# Minibinder variants against a Chryseobacterium YcxB-like protein

The starting design was a 64-residue helical minibinder that lay across the strands and neighbouring loops of its target, a YcxB-like domain-containing protein from the Chryseobacterium group.

Target sequence: MEYYFLFLATIFCLYVIYRKATEKNLTMIKSKYLQDKNREIITKYFEKNNFERYRSASNILIYNEENDFSLNPNYQTSRIILLDKDFIYMAVIKENFRLNIPVLTKHIFLKRDLKKLLN

Starting binder: SDKEEAREIRKRIKALLLEAVEDDEELSKIAKKRLKEIYKKYPGDDSEIAFQIAVLAYELFKNQ

This is the structural model for those sequences.
């Protein structure tokens, strides 16, 4: 009985992990600030953590992790931030992979960090 | 509902992308073409469309 339960629970956990790793979602964060302040806070956050910013529009922020452990730019992880009034939309993607398998923890940590700063 | 929220997010993200490229006629043309392809590929899936629009923004601006 107990080994049967542990086996089924393990399979379910692996399935949940697989689903989360392949999930392609744009996350929304409600901020207590407006667009200009949100831009300032987010820009300072990424600069403090030594992220490299790509040139973009004022309300679309794209930050790359410079040394995402890879010597090949095709393996870089990018953070995409879109600012709309008091809403922040974010995604974490990895170049050349449609599946978000390696980005799950980075997405979770970014969401956590931004919620701390903006809520 | 979750479905209505996803639709609003998709609309807002689309507007943000088009506003971001409006001053560049070449990027605007590319963005509009790619948006049509995204909507055609994922009909009715507002959550996936919103994500793909964010990916499109990344692709358009990573080489600027």
């Amino acid at each position: 009985m107990e080994y049967y339960f542990l086996f089924l629970a393990t399979i379910f956990c692996l399935y949940v992990i697989y689903r989360k790793a392949t999930e392609k979602n744009l996350t929304m964060i409600k901020s207590k600030y407006l667009q200009d302040k949100n831009r300032e806070i987010i820009t300072k956050y990424f600069e403090k953590n030594n992220f490299e910013r790509y040139r973009s529009a004022s309300n679309i922020l794209i930050y790359n992790e410079e040394n995402d452990f890879s010597l090949n730019p095709n393996y870089q992880t990018s953070r995409i931030i879109l600012l709309d009034k008091d809403f922040i939309y974010m995604a974490v993607i990895k170049e050349n992979f449609r599946l978000n398998i390696p980005v799950l923890t980075k997405h979770i940590f970014l969401k956590r960090d931004l919620k701390k700063l903006l809520n | 509902s979750d479905k209505e929220e996803a639709r609003e997010i998709r609309k807002r993200i689309k507007a943000l992308l088009l506003e971001a490229v409006e001053d560049d006629e070449e990027l605007s043309k590319i963005a509009k073409k790619r948006l049509k392809e995204i909507y055609k590929k994922y009909p009715g899936d507002d959550s996936e469309i919103a994500f793909q629009i964010a990916v499109l923004a990344y692709e358009l601006f990573k080489n600027q």

On binder helix 1, I9, I13, L16 and A20 covered a hydrophobic stretch including target L26, M28, I60, L82 and Y89, while R12 paired with target D84. On helix 3, binder F51, A57, Y58 and F61 reached from target K24 across I93 to I60, and binder K62 paired with target E95. All structures and binding effects described here came from computation, not experiment. Each variant was made from, and compared with, the template, meaning the best design up to that point. All substitutions are in the binder.

(1) L16→I/A50→I/F61→L altered both contacting helices. L16 had rested on target L82 and L83, A50 had grazed target L26, and F61 had covered target S56 and I60. The variant was predicted to impair binding severely. No reliable pose emerged, leaving the cause open, although β-branched isoleucine generally suits helices less well than leucine or alanine.

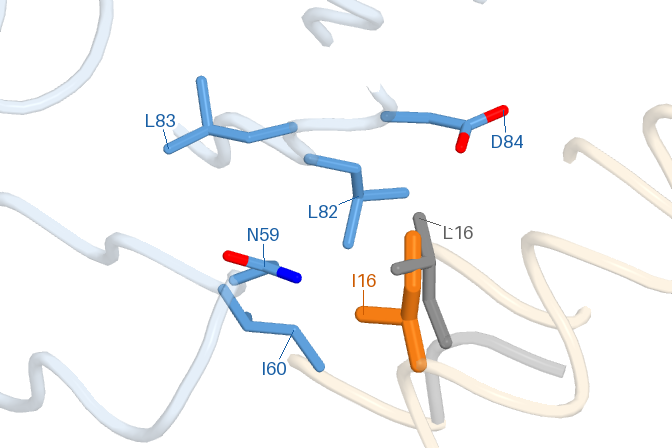
L16→I near target I60, L82, L83 and D84, with the old side chain gray, the new one orange and target residues blue. In every panel, a dashed line is a polar contact in that particular model; the description keeps to bonds found in a majority of the models.

(2) Y39→E/F61→L combined a helix 2 position away from the interface with a second test of the residue over target S56 and I60. It outperformed the template in silico and replaced it. L61 kept the contact with target I60, and binder V55 now met target I93. Leucine apparently sufficed at this hydrophobic edge, but its effect could not be separated from that of E39.

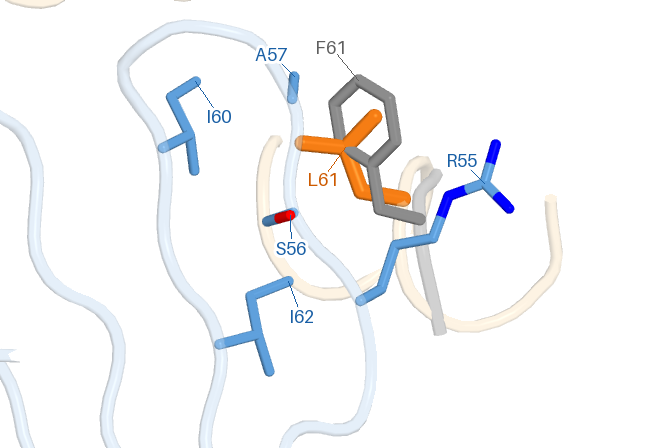
F61→L beside target R55, S56, I60 and I62.

(3) In A50→V/Y58→V/K62→R, A50 had lain near target L26, Y58 had packed against target I62 and I93 while hydrogen-bonding to S78 and E95, and K62 had engaged target Y54 and E95. By the model, this variant was far less likely to bind, and its placement was uncertain. Valine may have been too short to fill the aromatic ring's site.

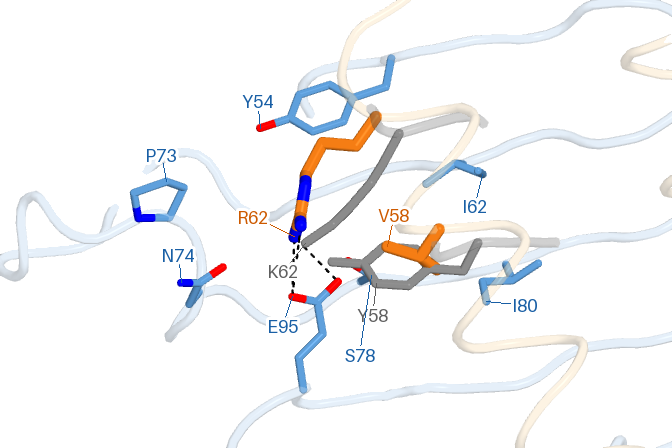
Y58→V/K62→R among target Y54, I62, S78, I80 and E95.

(4) E5→Q/R12→L removed two charges from helix 1, where E5 had brushed target M28 and R12 had formed a salt bridge with target D84. The result was expected to be a much weaker binder. The model could not place it with confidence, plausibly because leucine offered the aspartate no charged partner.

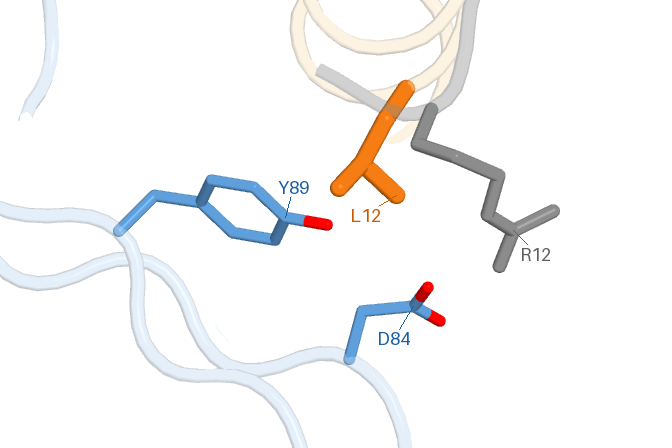
R12→L next to target D84 and Y89.

(5) A20→P/S47→D/F51→M changed A20, which sat on target I60, S47, just within reach of target K24, and F51, which lay against target N25 and A91. It underperformed badly in silico and yielded no dependable complex. Proline lacks the backbone NH that a helix uses for hydrogen bonding, so distortion of helix 1 was one possible cause.

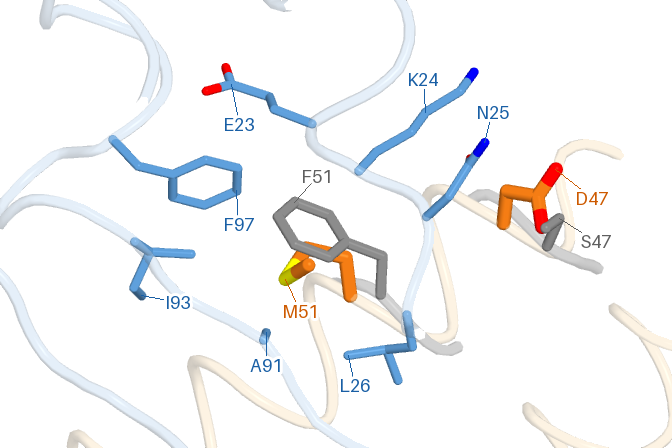
F51→M/S47→D near target K24, N25, A91 and I93.

(6) E22→K/Y58→F reversed a charge outside the interface and removed the hydroxyl from Y58, which had hydrogen-bonded to target S78 and E95. The pair was predicted to improve binding and was carried forward. F58 packed against target I62, S78, I80, I93 and E95, and binder F51 gained target I93 and P102. The ring's fit among isoleucines thus seemed more important than the hydrogen bonds, though K22 may also have contributed.

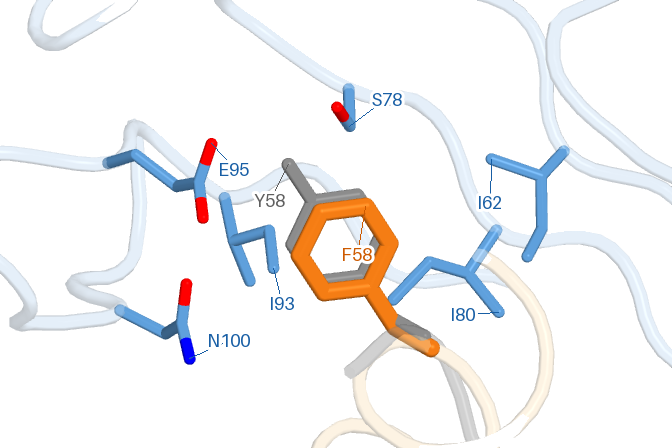
Y58→F amid target I62, S78, I80, I93 and E95.

(7) F51→Y/E59→L fell on helix 3. F51 had contacted target N25, A91, I93 and P102, and E59 had hydrogen-bonded to target N100. Predicted binding was greatly impaired. Y51 touched only target K24 and N25, and L59 made no lasting contact. The ring's withdrawal from the hydrophobic strand may have mattered, but neither substitution was tested alone.

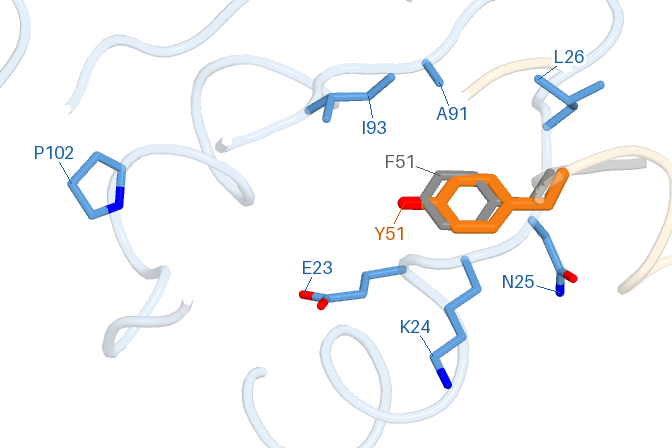
F51→Y with target K24, N25, A91, I93 and P102.

(8) L16→W/S47→Y/K62→W introduced three aromatic residues. L16 had nestled against target L82, L83, D84 and Y89, S47 had skimmed target E23, and K62 had contacted target Y54 and E95. A much weaker binder was expected. The binder shifted, with W16 reaching target N59 and I60, Y47 meeting N25, and W62 lying on R55 and S56. The salt bridges to target D84 and E95 were both lost, suggesting that the added bulk had displaced the helices.

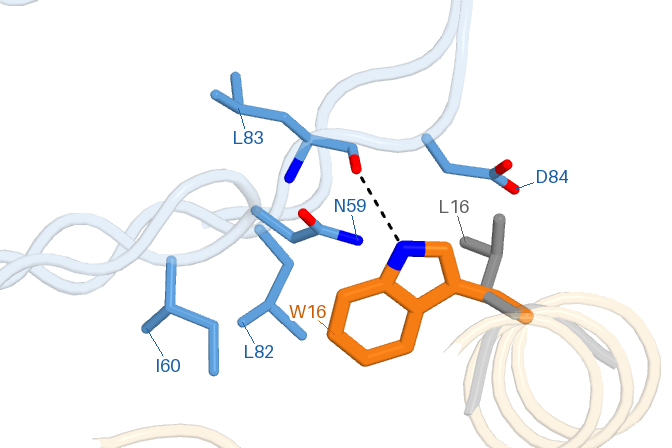
L16→W near target N59, I60, L82, L83 and D84, with the old binder overlaid on the new pose.

(9) E4→A/I13→A/F51→Y changed the non-contacting E4, trimmed I13 where it met target L26, L82 and Y89, and revisited F51 over target A91 and I93. The model rated it more likely to bind, and it became the template. A13 only grazed target L26 and L82, while binder I9 gained target L26. Unlike in variant 7, Y51 retained target A91 and I93 alongside K24 and N25. The smaller residue 13 may have let the helices settle differently, making tyrosine's fit dependent on context.

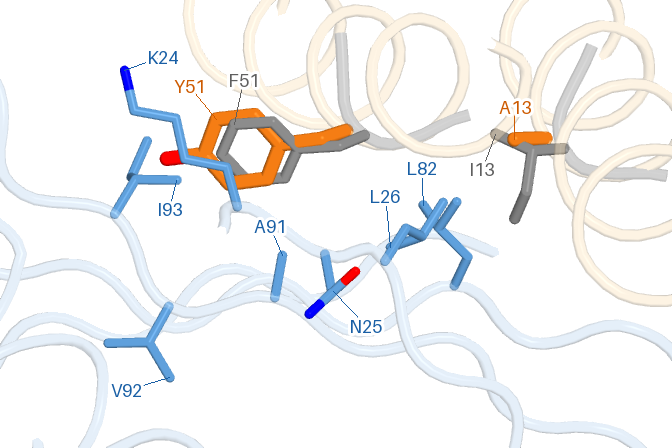
F51→Y/I13→A facing target K24, N25, L26, L82, A91 and I93.

(10) E8→F/K41→E replaced residues on helices 1 and 2 that had made no consistent target contact. Predicted binding was essentially unchanged, and the template was kept. F8 reached target M28, but this extra hydrophobic contact at the rim brought no net benefit in combination with E41.

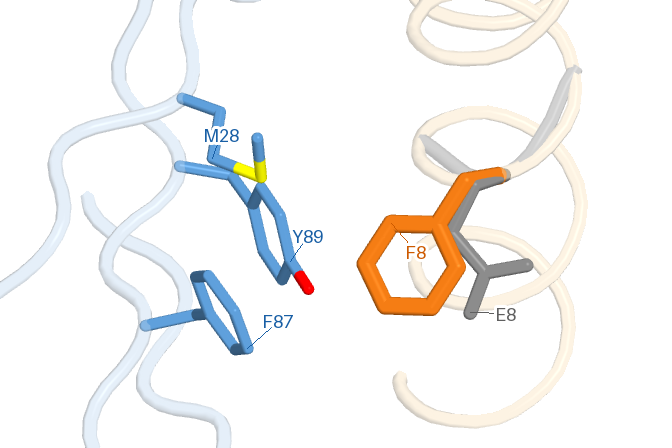
E8→F near target M28, F87 and Y89.

(11) Of the residues changed in D2→P/L17→F/K40→E, only L17 had touched the target, lightly, at I60. This variant was expected to be a stronger binder and was adopted as the template. F17 remained marginal, and P2 and E40 stayed off the interface. Elsewhere, binder L61 gained target R55 in place of I62, and binder N63 formed a backbone hydrogen bond with target Y54. The substituted residues' own contacts did not explain the gain.

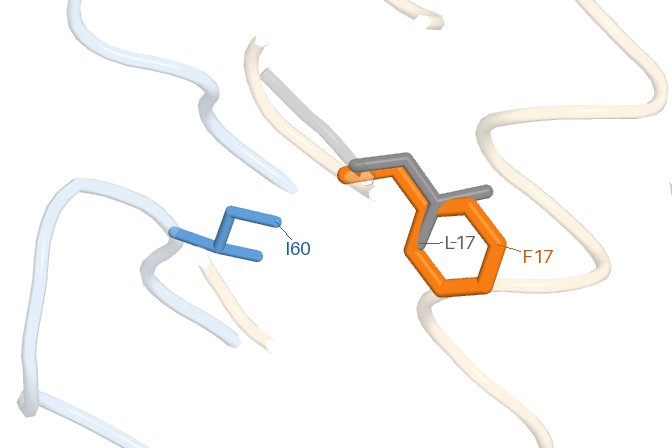
L17→F beside target I60.

(12) A13→N/A50→W enlarged two alanines, A13 near target L26 and L82 and A50 directly against target L26. It fell far short of the template in silico, with no well-defined pose. A polar amide beside leucines and an indole in an alanine-sized space were both plausible liabilities.

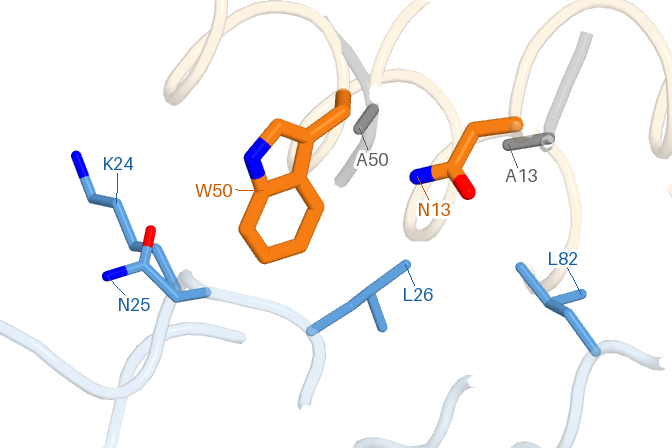
A50→W/A13→N around target K24, N25, L26 and L82.

(13) A54→I/L61→V put β-branched residues into helix 3, where A54 had abutted target L26 and L61 had rested on target R55 and I60. Binding became much less likely by the model, which found no convincing arrangement. Isoleucine may have crowded target L26, and valine may have fallen short of target I60.

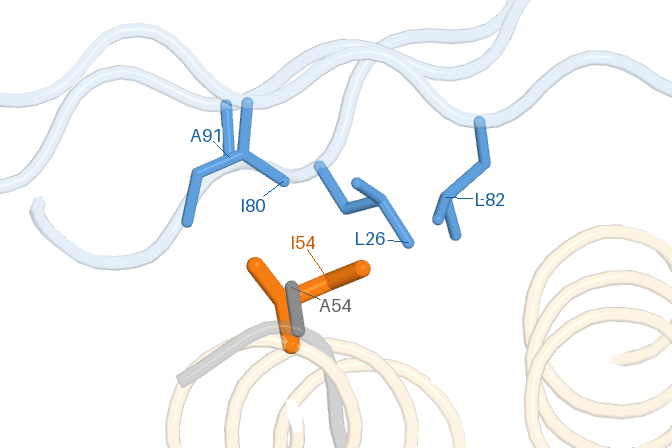
A54→I facing target L26, I80, L82 and A91.

(14) Y51→F/K62→L altered the ring against target K24, N25 and A91 and the lysine that engaged target Y54 and E95. These substitutions were predicted to impair binding sharply. F51 kept the ring's contacts and added target I93. L62 met target Y54 and N74 but could not pair with E95, and binder N63 lost its backbone bond to target Y54. The damage therefore probably lay around position 62.

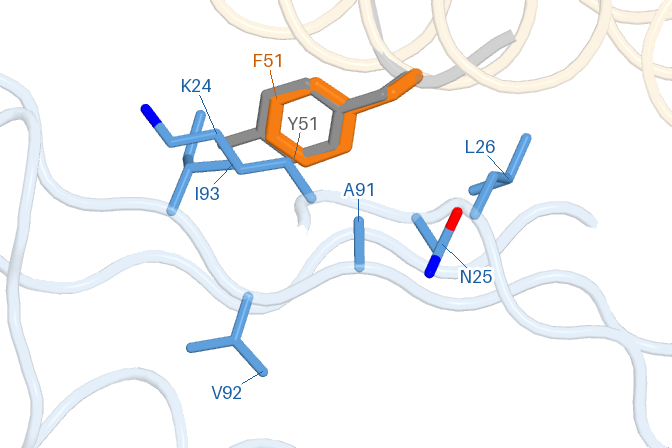
Y51→F with target K24, N25, L26, A91 and I93.

(15) S1→Q/Y51→F/F58→Y changed the free N-terminal residue and restored both original rings: Y51 had faced target K24, N25 and A91, and F58 target I62, S78 and I93. The variant performed about as well in silico as the template, which was retained. Q1 hydrogen-bonded to the backbone of target L26, F51 added target I93 and P102, and Y58 again bonded to target S78 and E95. Either ring thus seemed acceptable at both sites, further implicating K62→L in variant 14.

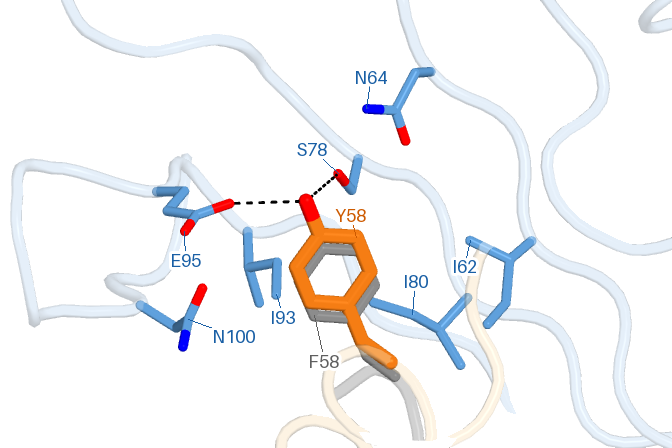
F58→Y among target I62, S78, I80, I93 and E95.

(16) In R12→Y/A13→L/N63→D, R12 had engaged target D84 and Y89, A13 had sat near target L26 and L82, and N63 had bonded to the backbone of target Y54. The variant was expected to bind far more weakly and had no trustworthy pose. As in variant 4, removing the partner of target D84 was a likely contributor.

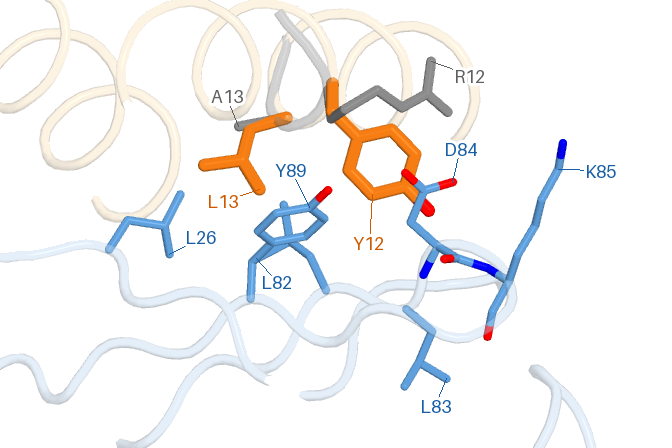
R12→Y/A13→L near target L26, L82, D84 and Y89, with the variant overlaid on the earlier design's pose.

(17) I9→H/V55→I/A57→P affected I9, packed against target L26, M28 and Y89, V55, against target I93, and A57, loosely near target I60, I62 and I80. It underperformed by a wide margin in silico, and its position was unresolved. Proline could have kinked helix 3, while histidine brought polarity into a hydrophobic patch.

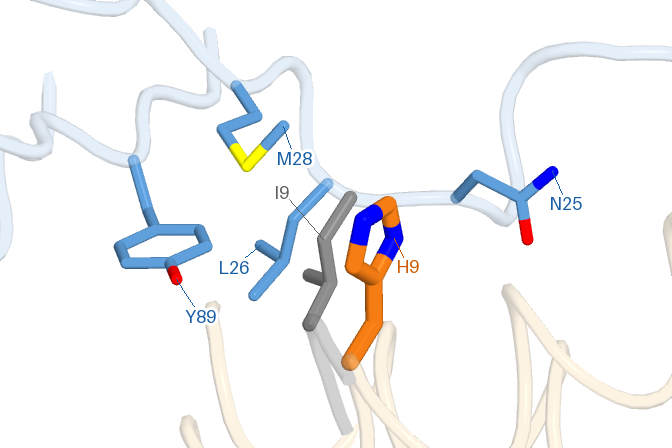
I9→H by target L26, M28 and Y89.

(18) A13→S/V55→I/F58→H changed A13 near target L26 and L82, V55 on target I93, and F58 against target I62, S78 and I93. The model judged it much less likely to bind. S13 and I55 kept their predecessors' contacts. H58 hydrogen-bonded to target S78 and E95 but lost I62, and binder L61 and N63 released target R55 and Y54. Polar bonds may not have compensated for a smaller, less hydrophobic ring.

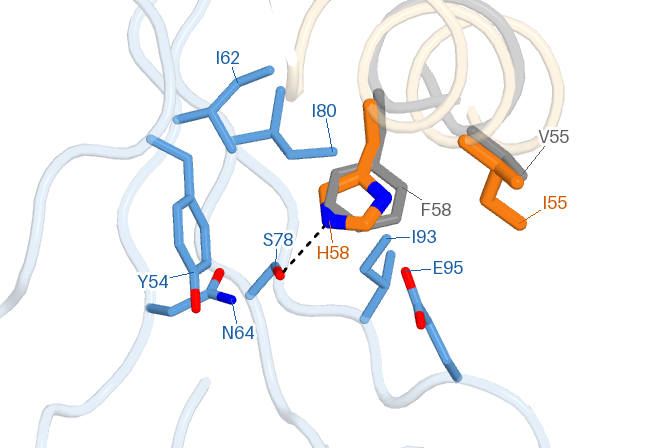
F58→H/V55→I with target I62, S78, I80, I93 and E95.

(19) V55→S/L61→D/N63→W replaced V55 on target I93, L61 on target R55 and I60, and N63 at the backbone of target Y54. A large loss of binding was predicted, and no credible complex formed. Serine and aspartate would probably have been poor partners for the target's isoleucines.

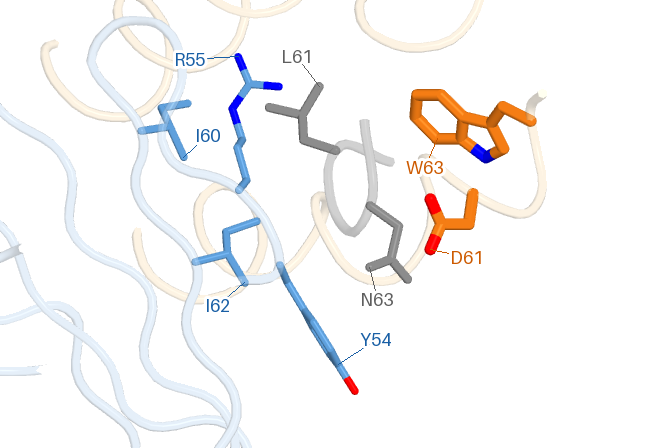
L61→D/N63→W near target Y54, R55, I60 and I62, with the variant overlaid on the earlier design's pose.

The best design was variant 11, which carried D2→P/E4→A/I13→A/L17→F/E22→K/Y39→E/K40→E/F51→Y/Y58→F/F61→L. It far outperformed the starting design in silico, and its interface was modelled with confidence.

Final binder: SPKAEAREIRKRAKALFLEAVKDDEELSKIAKKRLKEIEEKYPGDDSEIAYQIAVLAFELLKNQ

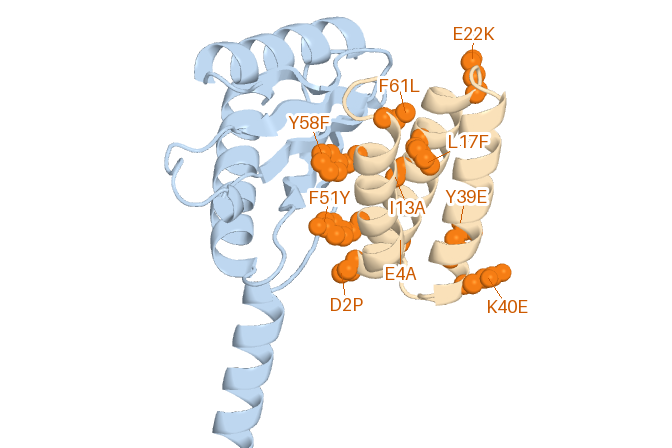
The final complex, with the target pale blue, the binder pale orange and side chains that differ from the start as orange spheres.

Because substitutions came in groups, the preferences of single positions remain inferences. The predictions favored a closely fitting hydrophobic face: binder I9 on target L26, M28 and Y89, L16 on target L82 and L83, V55 on target I93, and L61 on target I60. They favored phenylalanine or tyrosine at binder 51, near target N25 and A91, and at binder 58, against target I62 and I93. Alanine suited binder 13, 50 and 54 around target L26, and binder 20 on target I60. Two positive charges flanked this face, binder R12 pairing with target D84 and binder K62 with target E95, and every variant that replaced either fared much worse.

The predictions argued against prolines within the contacting helices, added bulk at binder 16, 50 and 54, and polar residues facing the target's leucines and isoleucines. Extra rim contacts and hydrogen bonds did not by themselves signal stronger predicted binding.